Researcher: Our target is a DUF3081 domain-containing protein from Spongiibacter, and the binder is an antibody Fv.

Target: MEKRKFRPAELLRSFELVQQYGVASSDSWGREYGPIKVSSGIDGYTITLENRRASVTVNFHNTLSFSTTDRAALESLHRDIANVSRELNEVA

Starting binder: VH: EVQLVQSGAEVKKPGASVKVSCKASGYNFEIYFMHWVRQAPGQGLEWIGGIQPKIGKAFYRRKFQGRVTMTADTSTSTVYMELSSLRSEDTAVYYCARGDGGFGLFEYWGQGTLVTVSS VL: DVQVTQSPSSLSASVGDRVTITCRSSESVLNEDDFEQLSWYLHKPGKAPQLLIYEASERESGVPDRFSGSGSGTDFTLTISSLQPEDFATYYCQQGLHFPPTFGQGTKVEIK

Structure prediction before any mutation:
């Protein structure tokens, strides 16, 4: 049973926190904090948040695209995003 | 493999200070909080505080504010906890622990450092 | 500070027994994203604590499946389905929603 769904506004806020407080990723254009890596699409209108198991992309229509349908992987992604955001809001 | 290696045991007199180190390896030191938790003899676990090592911002449990200072050296991947004005009730094993994106989840732990405060 | 109270403080059991430890938090540990910020640790003398369960019911990697967690809000349970000799330890629950993070007083499990 799905406990929670991803919301575009919350994902955007998390993206902004990791952009501001994270570090440059060693293997890409993006930035990372804890288990979460964030990046922007080349078009400048999409953002992606990912961990080792899954990713979510917020498209410019505020629709969501996922790398998987595996519920456990998506729950792990949601948990990691929420925890990173909570931690970074404390240092903000 | 994540490893947290702490400095050795310390014996101190009341009123002194102690500085315990925790050297991290196997992960990106800058992007995780490091926490300190202690256990006095016959007691449970007690969170002392935590620090974001890149930003340098530390948070302390109220009872330790004014006596504890946490610092980080990113060039050596090492966190330090200094506790001053030591009392006998500060005798404890002190652990560093790495969080996993939250304030209250401690996934990896150092081996512990015994600090004994006696006259 | 949020109080976390475990029950029992100690127990004795035989190998193969089902063991249940309860944890009560004075405040709900359910966050805005509907995750329970409640963890369980195993601690043996002379060793570092070991994370067993996070988010009330999620087993940490490498933890045997005889360990399970359940509960919501303020009331939580750690269950060991078939106690093994290596499970002799003190178990702690810990809430991570409210600053500061706080631990229960511990439950010592002794093998009969």
């Amino acid at each position: 049973m799905e406990k929670r769904k991803f919301r575009p506004a919350e994902l955007l806020r998390s993206f902004e926190l990791v952009q501001q407080y994270g570090v440059a990723s060693s293997d890409s254009w993006g930035r990372e904090y804890g288990p979460i890596k964030v990046s922007s699409g080349i078009d400048g209108y999409t953002i992606t948040l990912e961990n080792r198991r899954a990713s979510v992309t917020v498209n410019f229509h505020n629709t969501l695209s996922f790398s998987t349908t595996d519920r456990a992987a998506l729950e792990s992604l949601h948990r990691d995003i929420a925890n990173v955001s909570r931690e970074l809001n404390e240092v903000a | 493999e994540v490893q947290l290696v702490q400095s050795g045991a310390e014996v101190k007199k009341p009123g002194a200070s102690v500085k315990v180190s925790c050297k991290a390896s196997g992960y990106n030191f800058e992007i995780y909080f490091m926490h300190w938790v202690r256990q006095a003899p016959g007691q449970g676990l007690e969170w002392i505080g935590g620090i974001q090592p890149k930003i340098g911002k530390a948070f302390y449990r109220r009872k330790f504010q004014g006596r504890v200072t946490m610092t980080a050296d990113t060039s050596t991947s090492t966190v330090y906890m200094e506790l001053s004005s030591l009392r006998s009730e500060d005798t404890a094993v002190y652990y560093c622990a790495r969080g996993d994106g939250g304030f209250g989840l401690f996934e990896y732990w150092g081996q512990g450092t015994l600090v004994t405060v006696s006259s | 500070d949020v109080q976390v109270t475990q029950s029992p403080s100690s127990l004795s059991a035989s190998v193969g027994d089902r063991v249940t430890i309860t944890c009560r938090s004075s405040e709900s540990v359910l966050n805005e994203d509907d995750f329970e910020q409640l963890s369980w640790y195993l601690h043996k003398p002379g060793k570092a604590p070991q994370l067993l369960i996070y988010e009330a019911s999620e087993r940490e990697s490498g933890v045997p499946d005889r360990f399970s967690g359940s509960g919501s809000g303020t009331d939580f349970t750690l269950t060991i389905s078939s106690l093994q000799p290596e499970d002799f330890a003190t178990y702690y629950c810990q809430q991570g929603l409210h600053f500061p993070p706080t631990f229960g007083q511990g439950t010592k499990v002794e093998i009969k």

Where is the site?

Modeller: It spans the target's helical residues between E75 and V91, strand residues E32 and Y33, and neighbours such as Y21, V23 and G34. Every structure and binding outcome here comes from computation rather than experiment. HC and LC mark the binder's heavy and light chains, each numbered sequentially, and unmarked residues belong to the target. Each round is compared with the parent sequence, the best design so far.

Researcher: Does HC K57R weaken binding?

Modeller: Yes, it is predicted to. The lysine in CDR-H2 rests against V91, while the arginine variant has no reliable pose. Since the charge is kept, the broader guanidinium group may be the difficulty.

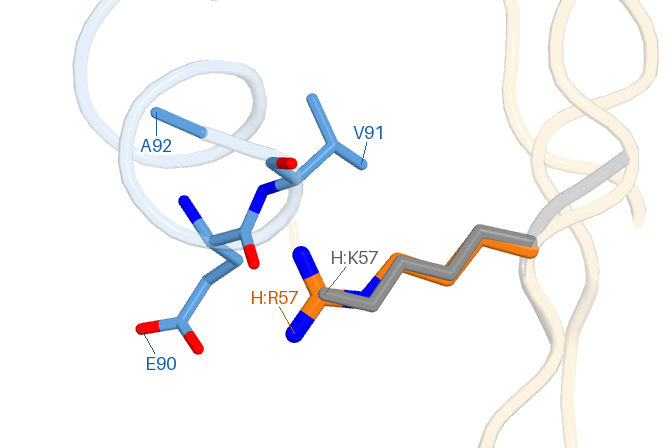
HC K57R on the parent pose near E90, V91 and A92, with the old side chain gray, the new one orange and target residues blue. In every panel, a dashed line is a polar contact in that particular model; the text goes by what most predictions agree on, which may be fewer bonds.

Researcher: Tell me whether LC D34W binds better or worse than the parent sequence.

Modeller: Worse, by prediction. This CDR-L1 aspartate only grazes K3 and R4, and the variant cannot be placed with confidence. A bulky indole may suit that basic loop less than a small acid does.

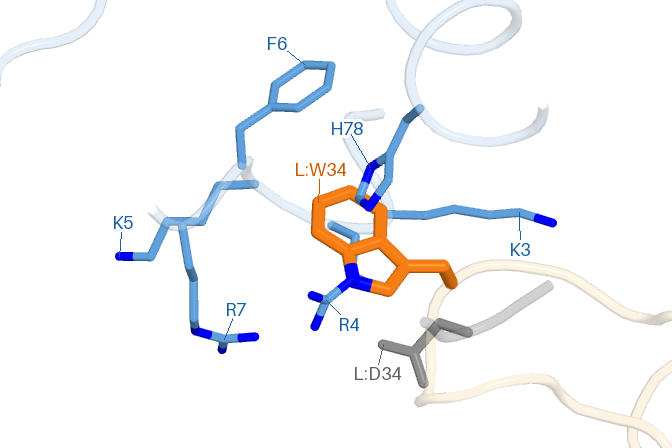
LC D34W on the parent pose, near K3, R4 and H78.

Researcher: Give a verdict on HC F33K: tighter, looser or the same?

Modeller: Looser, as modelled. The CDR-H1 ring lies against E87 and V91, and with lysine the pose is uncertain. A possible attraction to E87 apparently cannot replace the aromatic packing.

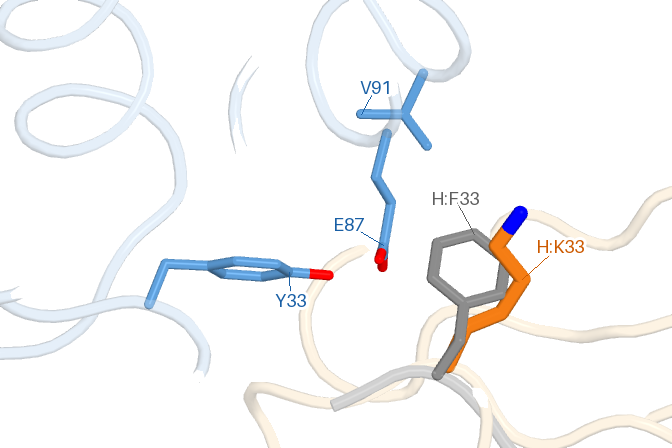
HC F33K beside target Y33, E87 and V91.

Researcher: Does LC D34I weaken binding?

Modeller: Yes, in the prediction. The light contact with K3 and R4 gives way to an unresolved pose. Isoleucine is much smaller than tryptophan, so losing the charge or polarity may matter more than adding bulk.

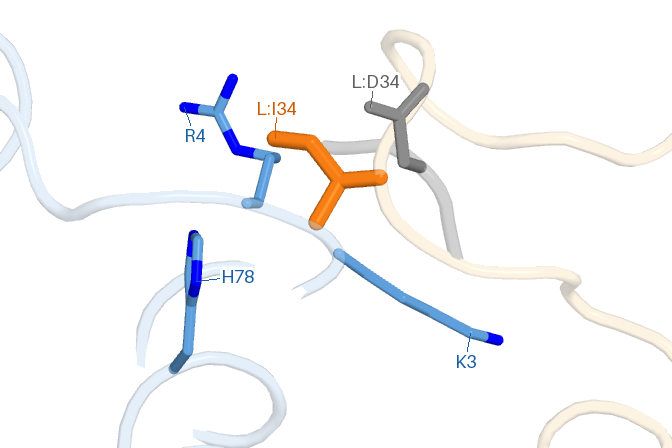
LC D34I on the parent pose, near K3, R4 and H78.

Researcher: Is binding better or worse with HC I31M?

Modeller: Computed binding is worse. This CDR-H1 isoleucine nestles against V23, E32, Y33 and G34, with a backbone-to-backbone hydrogen bond to G34. Methionine yields no dependable pose despite also being hydrophobic, which suggests that the compact, branched shape matters.

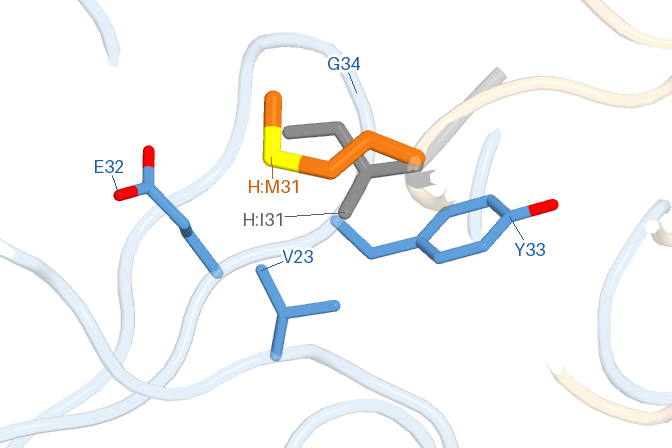
HC I31M among V23, E32, Y33 and G34.

Researcher: Tighter, looser or the same for HC G101E?

Modeller: Predicted to be looser. The CDR-H3 glycine hydrogen-bonds to V84, backbone to backbone, and the variant's contacts are uncertain. Such a close approach probably leaves little room for a side chain, especially an acid near E87.

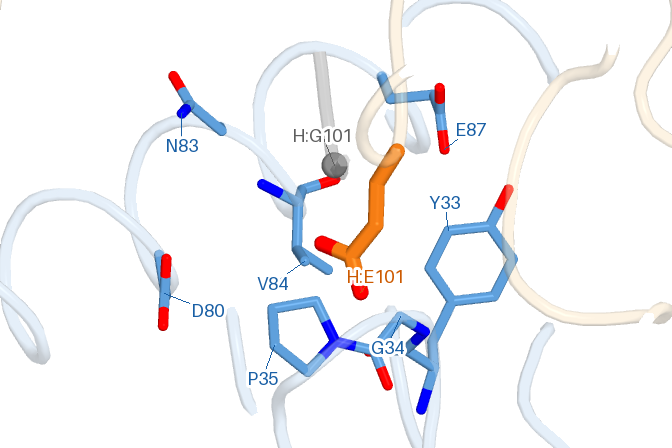
HC G101E on the parent pose, near D80, V84 and E87.

Researcher: Does LC E55K weaken binding?

Modeller: Yes, it is expected to. The CDR-L2 glutamate lies against R79 and forms a salt bridge with it. The lysine variant has no clear placement, plausibly because attraction becomes repulsion.

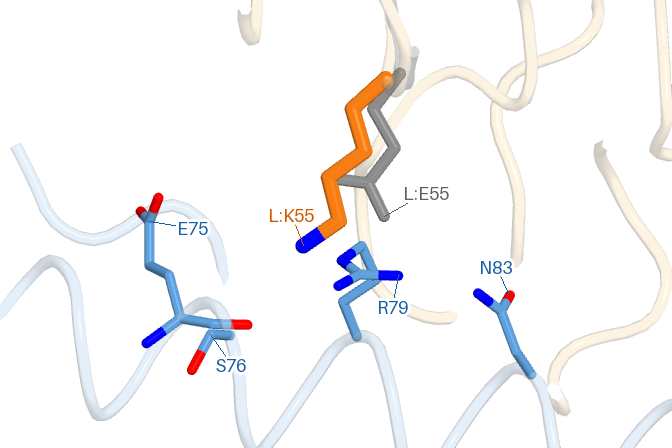
LC E55K on the parent pose, near E75, R79 and N83.

Researcher: Does LC F35Q leave binding better or worse?

Modeller: Worse, as modelled. The CDR-L1 phenylalanine sits against H78 and R79, whose flat side-chain groups can pair well with an aromatic ring. Glutamine gives no trustworthy pose and likely offers too little packing surface.

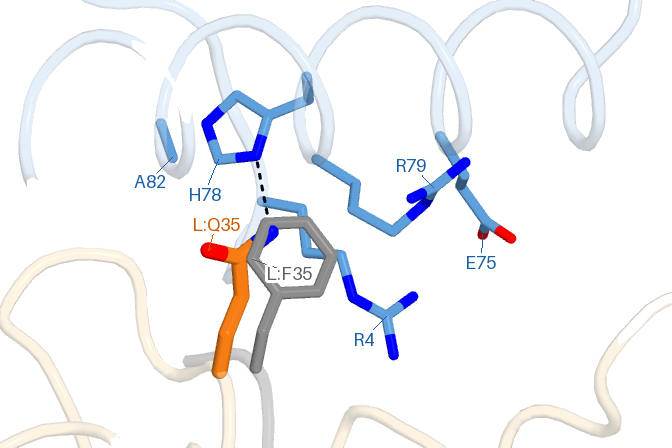
LC F35Q beside E75, H78 and R79.

Researcher: What is the verdict on HC N28Y?

Modeller: Looser, by prediction. The CDR-H1 asparagine just brushes V23 and E32, and the tyrosine variant cannot be positioned reliably. A large ring may fit this edge poorly, though such faint contacts explain little.

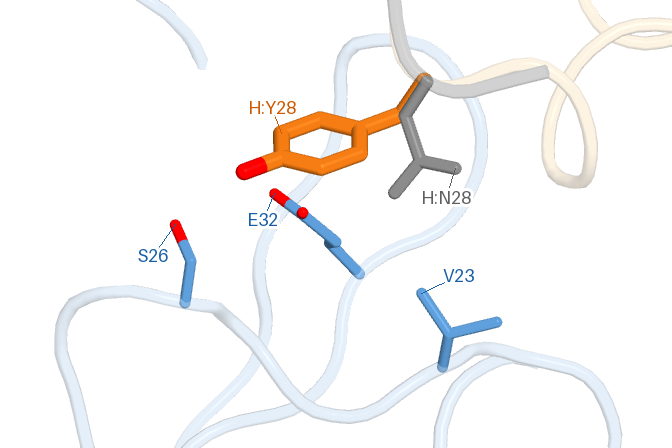
HC N28Y on the parent pose, near V23, S26 and E32.

Researcher: Does HC Q52I weaken binding?

Modeller: Yes, computed binding weakens. The CDR-H2 glutamine leans on target Y33, while isoleucine's contacts are unresolved. An amide can both pack against tyrosine and hydrogen-bond to its hydroxyl, so a purely nonpolar replacement may be a poorer partner.

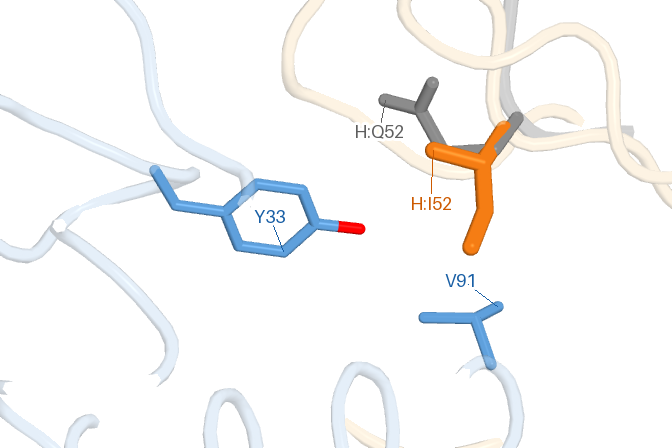
HC Q52I beside Y33 and V91.

Researcher: Is HC F33N better or worse than the parent sequence?

Modeller: Predicted to be worse. No convincing arrangement replaces the ring's contacts with E87 and V91. Both a charged and a neutral polar residue fall short here, pointing to a need for broad hydrophobic surface.

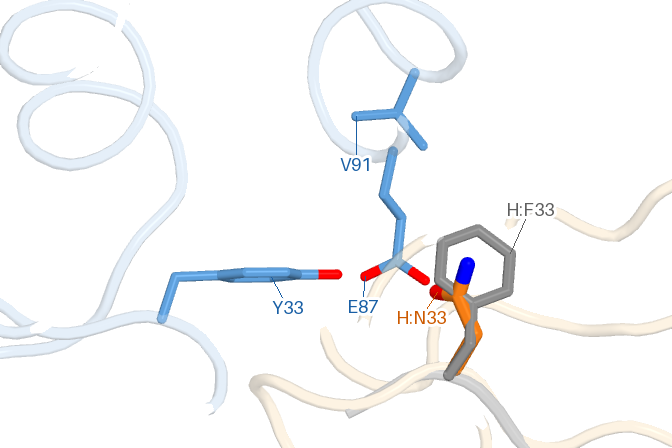
HC F33N on the parent pose, near target Y33, E87 and V91.

Researcher: Tighter, looser or the same with HC F59H?

Modeller: Looser, in the prediction. The CDR-H2 phenylalanine covers E90 and V91, and histidine leaves the pose in doubt. A smaller, more polar ring may shield the valine less well.

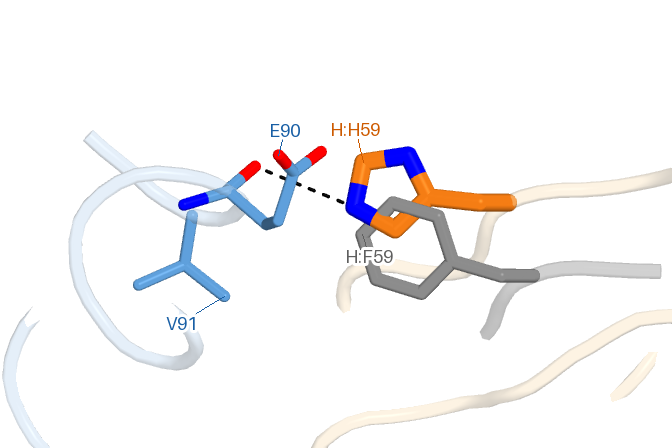
HC F59H beside E90 and V91.

Researcher: Does LC F99T weaken binding?

Modeller: No, it strengthens predicted binding and joins the parent sequence. Neither residue at this CDR-L3 position makes steady contact with the target. Elsewhere, the backbones of LC G96 and LC L97 gain hydrogen bonds to R86, and LC E58 gains a salt bridge with R79, while HC G101 loses its bond to V84. The smaller side chain may let the loop settle differently.

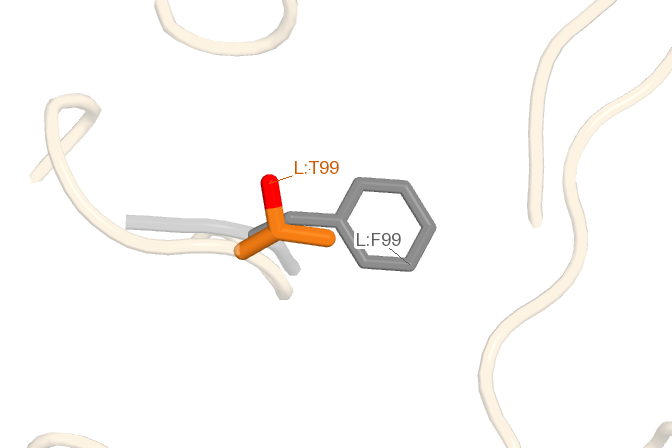
LC F99T, with no target residue close enough to be drawn.

Researcher: Tell me whether HC N28T binds better or worse.

Modeller: Better, as computed, so it is carried forward too. Threonine only skims V23 and E32, as asparagine does. Nearby HC E30 now rests on V23, while the LC E58 salt bridge to R79 drops out. Unlike tyrosine, a small branched residue may help position CDR-H1, but its own contacts do not explain the gain.

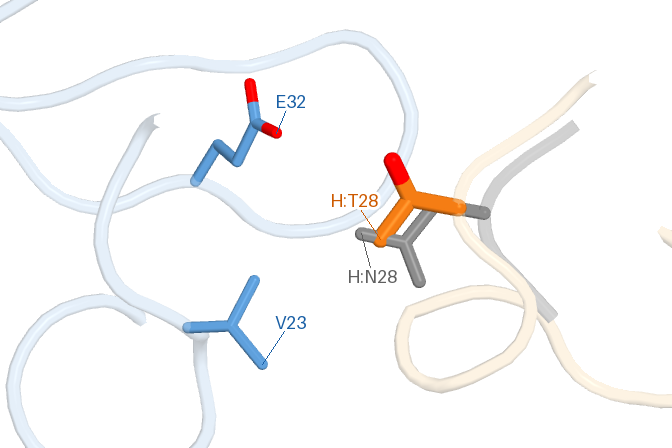
HC N28T beside V23 and E32.

Researcher: Give a verdict on HC D100S.

Modeller: Tighter, by prediction, and it enters the parent sequence. The CDR-H3 aspartate lightly touches P35 and N83, and serine touches only P35. The backbones of HC G102 and HC F103 gain hydrogen bonds to E87, and LC E55 gains one to N83, although LC Y54 loses its packing against R79. Removing a negative charge may let the loop approach E87 more easily.

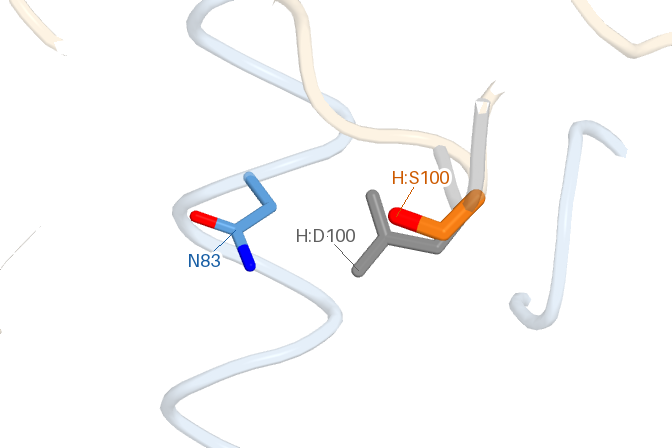
HC D100S beside N83.

Researcher: Does HC G101D weaken binding?

Modeller: Yes, predicted binding is far weaker. In the current parent sequence, the glycine again makes its backbone bond to V84, whereas the variant has no credible pose. As with glutamate, crowding or charge repulsion could be responsible, as could the loss of glycine's flexibility.

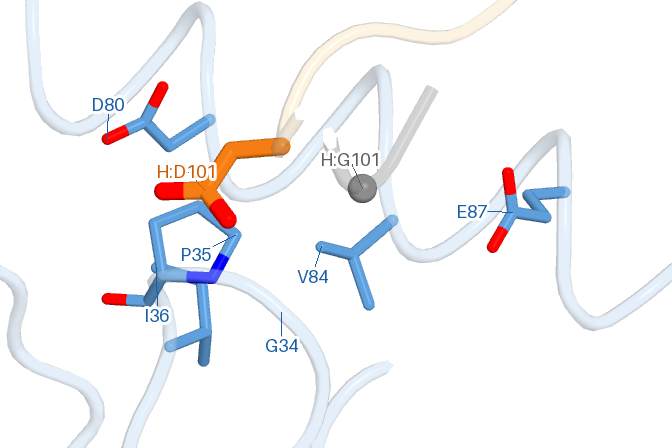
HC G101D on the parent pose, near D80, V84 and E87.

Researcher: Does HC K54D leave binding better or worse?

Modeller: Far worse, as modelled. The CDR-H2 lysine lies against V23, and the aspartate variant's placement is uncertain. Lysine's long hydrocarbon stem probably provides packing that a short acid cannot, though the charge reversal may also count.

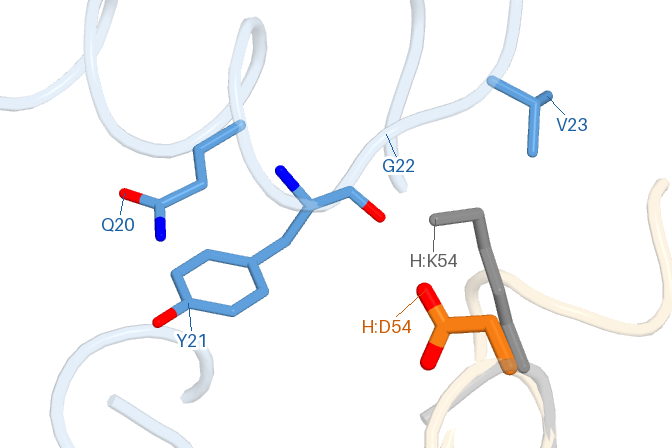
HC K54D on the parent pose, near Q20, Y21, G22 and V23.

Researcher: Which design is best overall?

Modeller: The one carrying HC N28T/D100S and LC F99T. Its predicted binding is far better than the starting binder's, and its interface is modelled with moderate confidence.

Final binder: VH: EVQLVQSGAEVKKPGASVKVSCKASGYTFEIYFMHWVRQAPGQGLEWIGGIQPKIGKAFYRRKFQGRVTMTADTSTSTVYMELSSLRSEDTAVYYCARGSGGFGLFEYWGQGTLVTVSS VL: DVQVTQSPSSLSASVGDRVTITCRSSESVLNEDDFEQLSWYLHKPGKAPQLLIYEASERESGVPDRFSGSGSGTDFTLTISSLQPEDFATYYCQQGLHTPPTFGQGTKVEIK

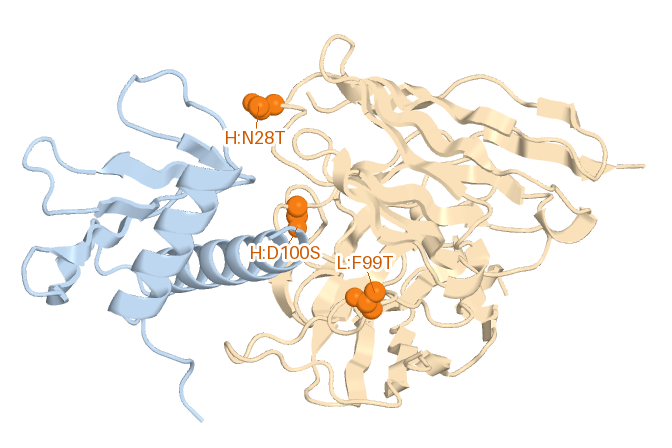
The final complex, with the target pale blue, the binder pale orange and the side chains that differ from the start as orange spheres.

Researcher: What does this target want from a binder?

Modeller: The predictions favor well-fitted packing. Branched HC I31 suits the patch formed by V23 and E32 to G34, with long HC K54 also on V23. Around V91 they favor phenylalanines at HC 33 and HC 59, alongside hydrophobic HC I55 and the amide of HC Q52, which hydrogen-bonds to Y33 in the final model. Aromatic LC F35 suits H78 and R79.

They also favor acids facing the target's basic residues. In the final model, LC E55 pairs with R79, as LC E58 does once more, while LC D33 pairs with R4 and LC D34 contacts K3 and R4.

Backbone hydrogen bonds to G34, V84, R86 and E87 complete the interface, and small residues in those binder loops seem to help: threonine at HC 28 and LC 99, serine at HC 100 and glycine at HC 101. The predictions argue against acids at HC 100 or HC 101, charge reversal at HC 54 or LC 55, polar replacements for the contacting phenylalanines, hydrophobic residues at LC 34 and a large ring at HC 28. Even conservative substitutions, such as HC I31M and HC K57R, are expected to cost binding.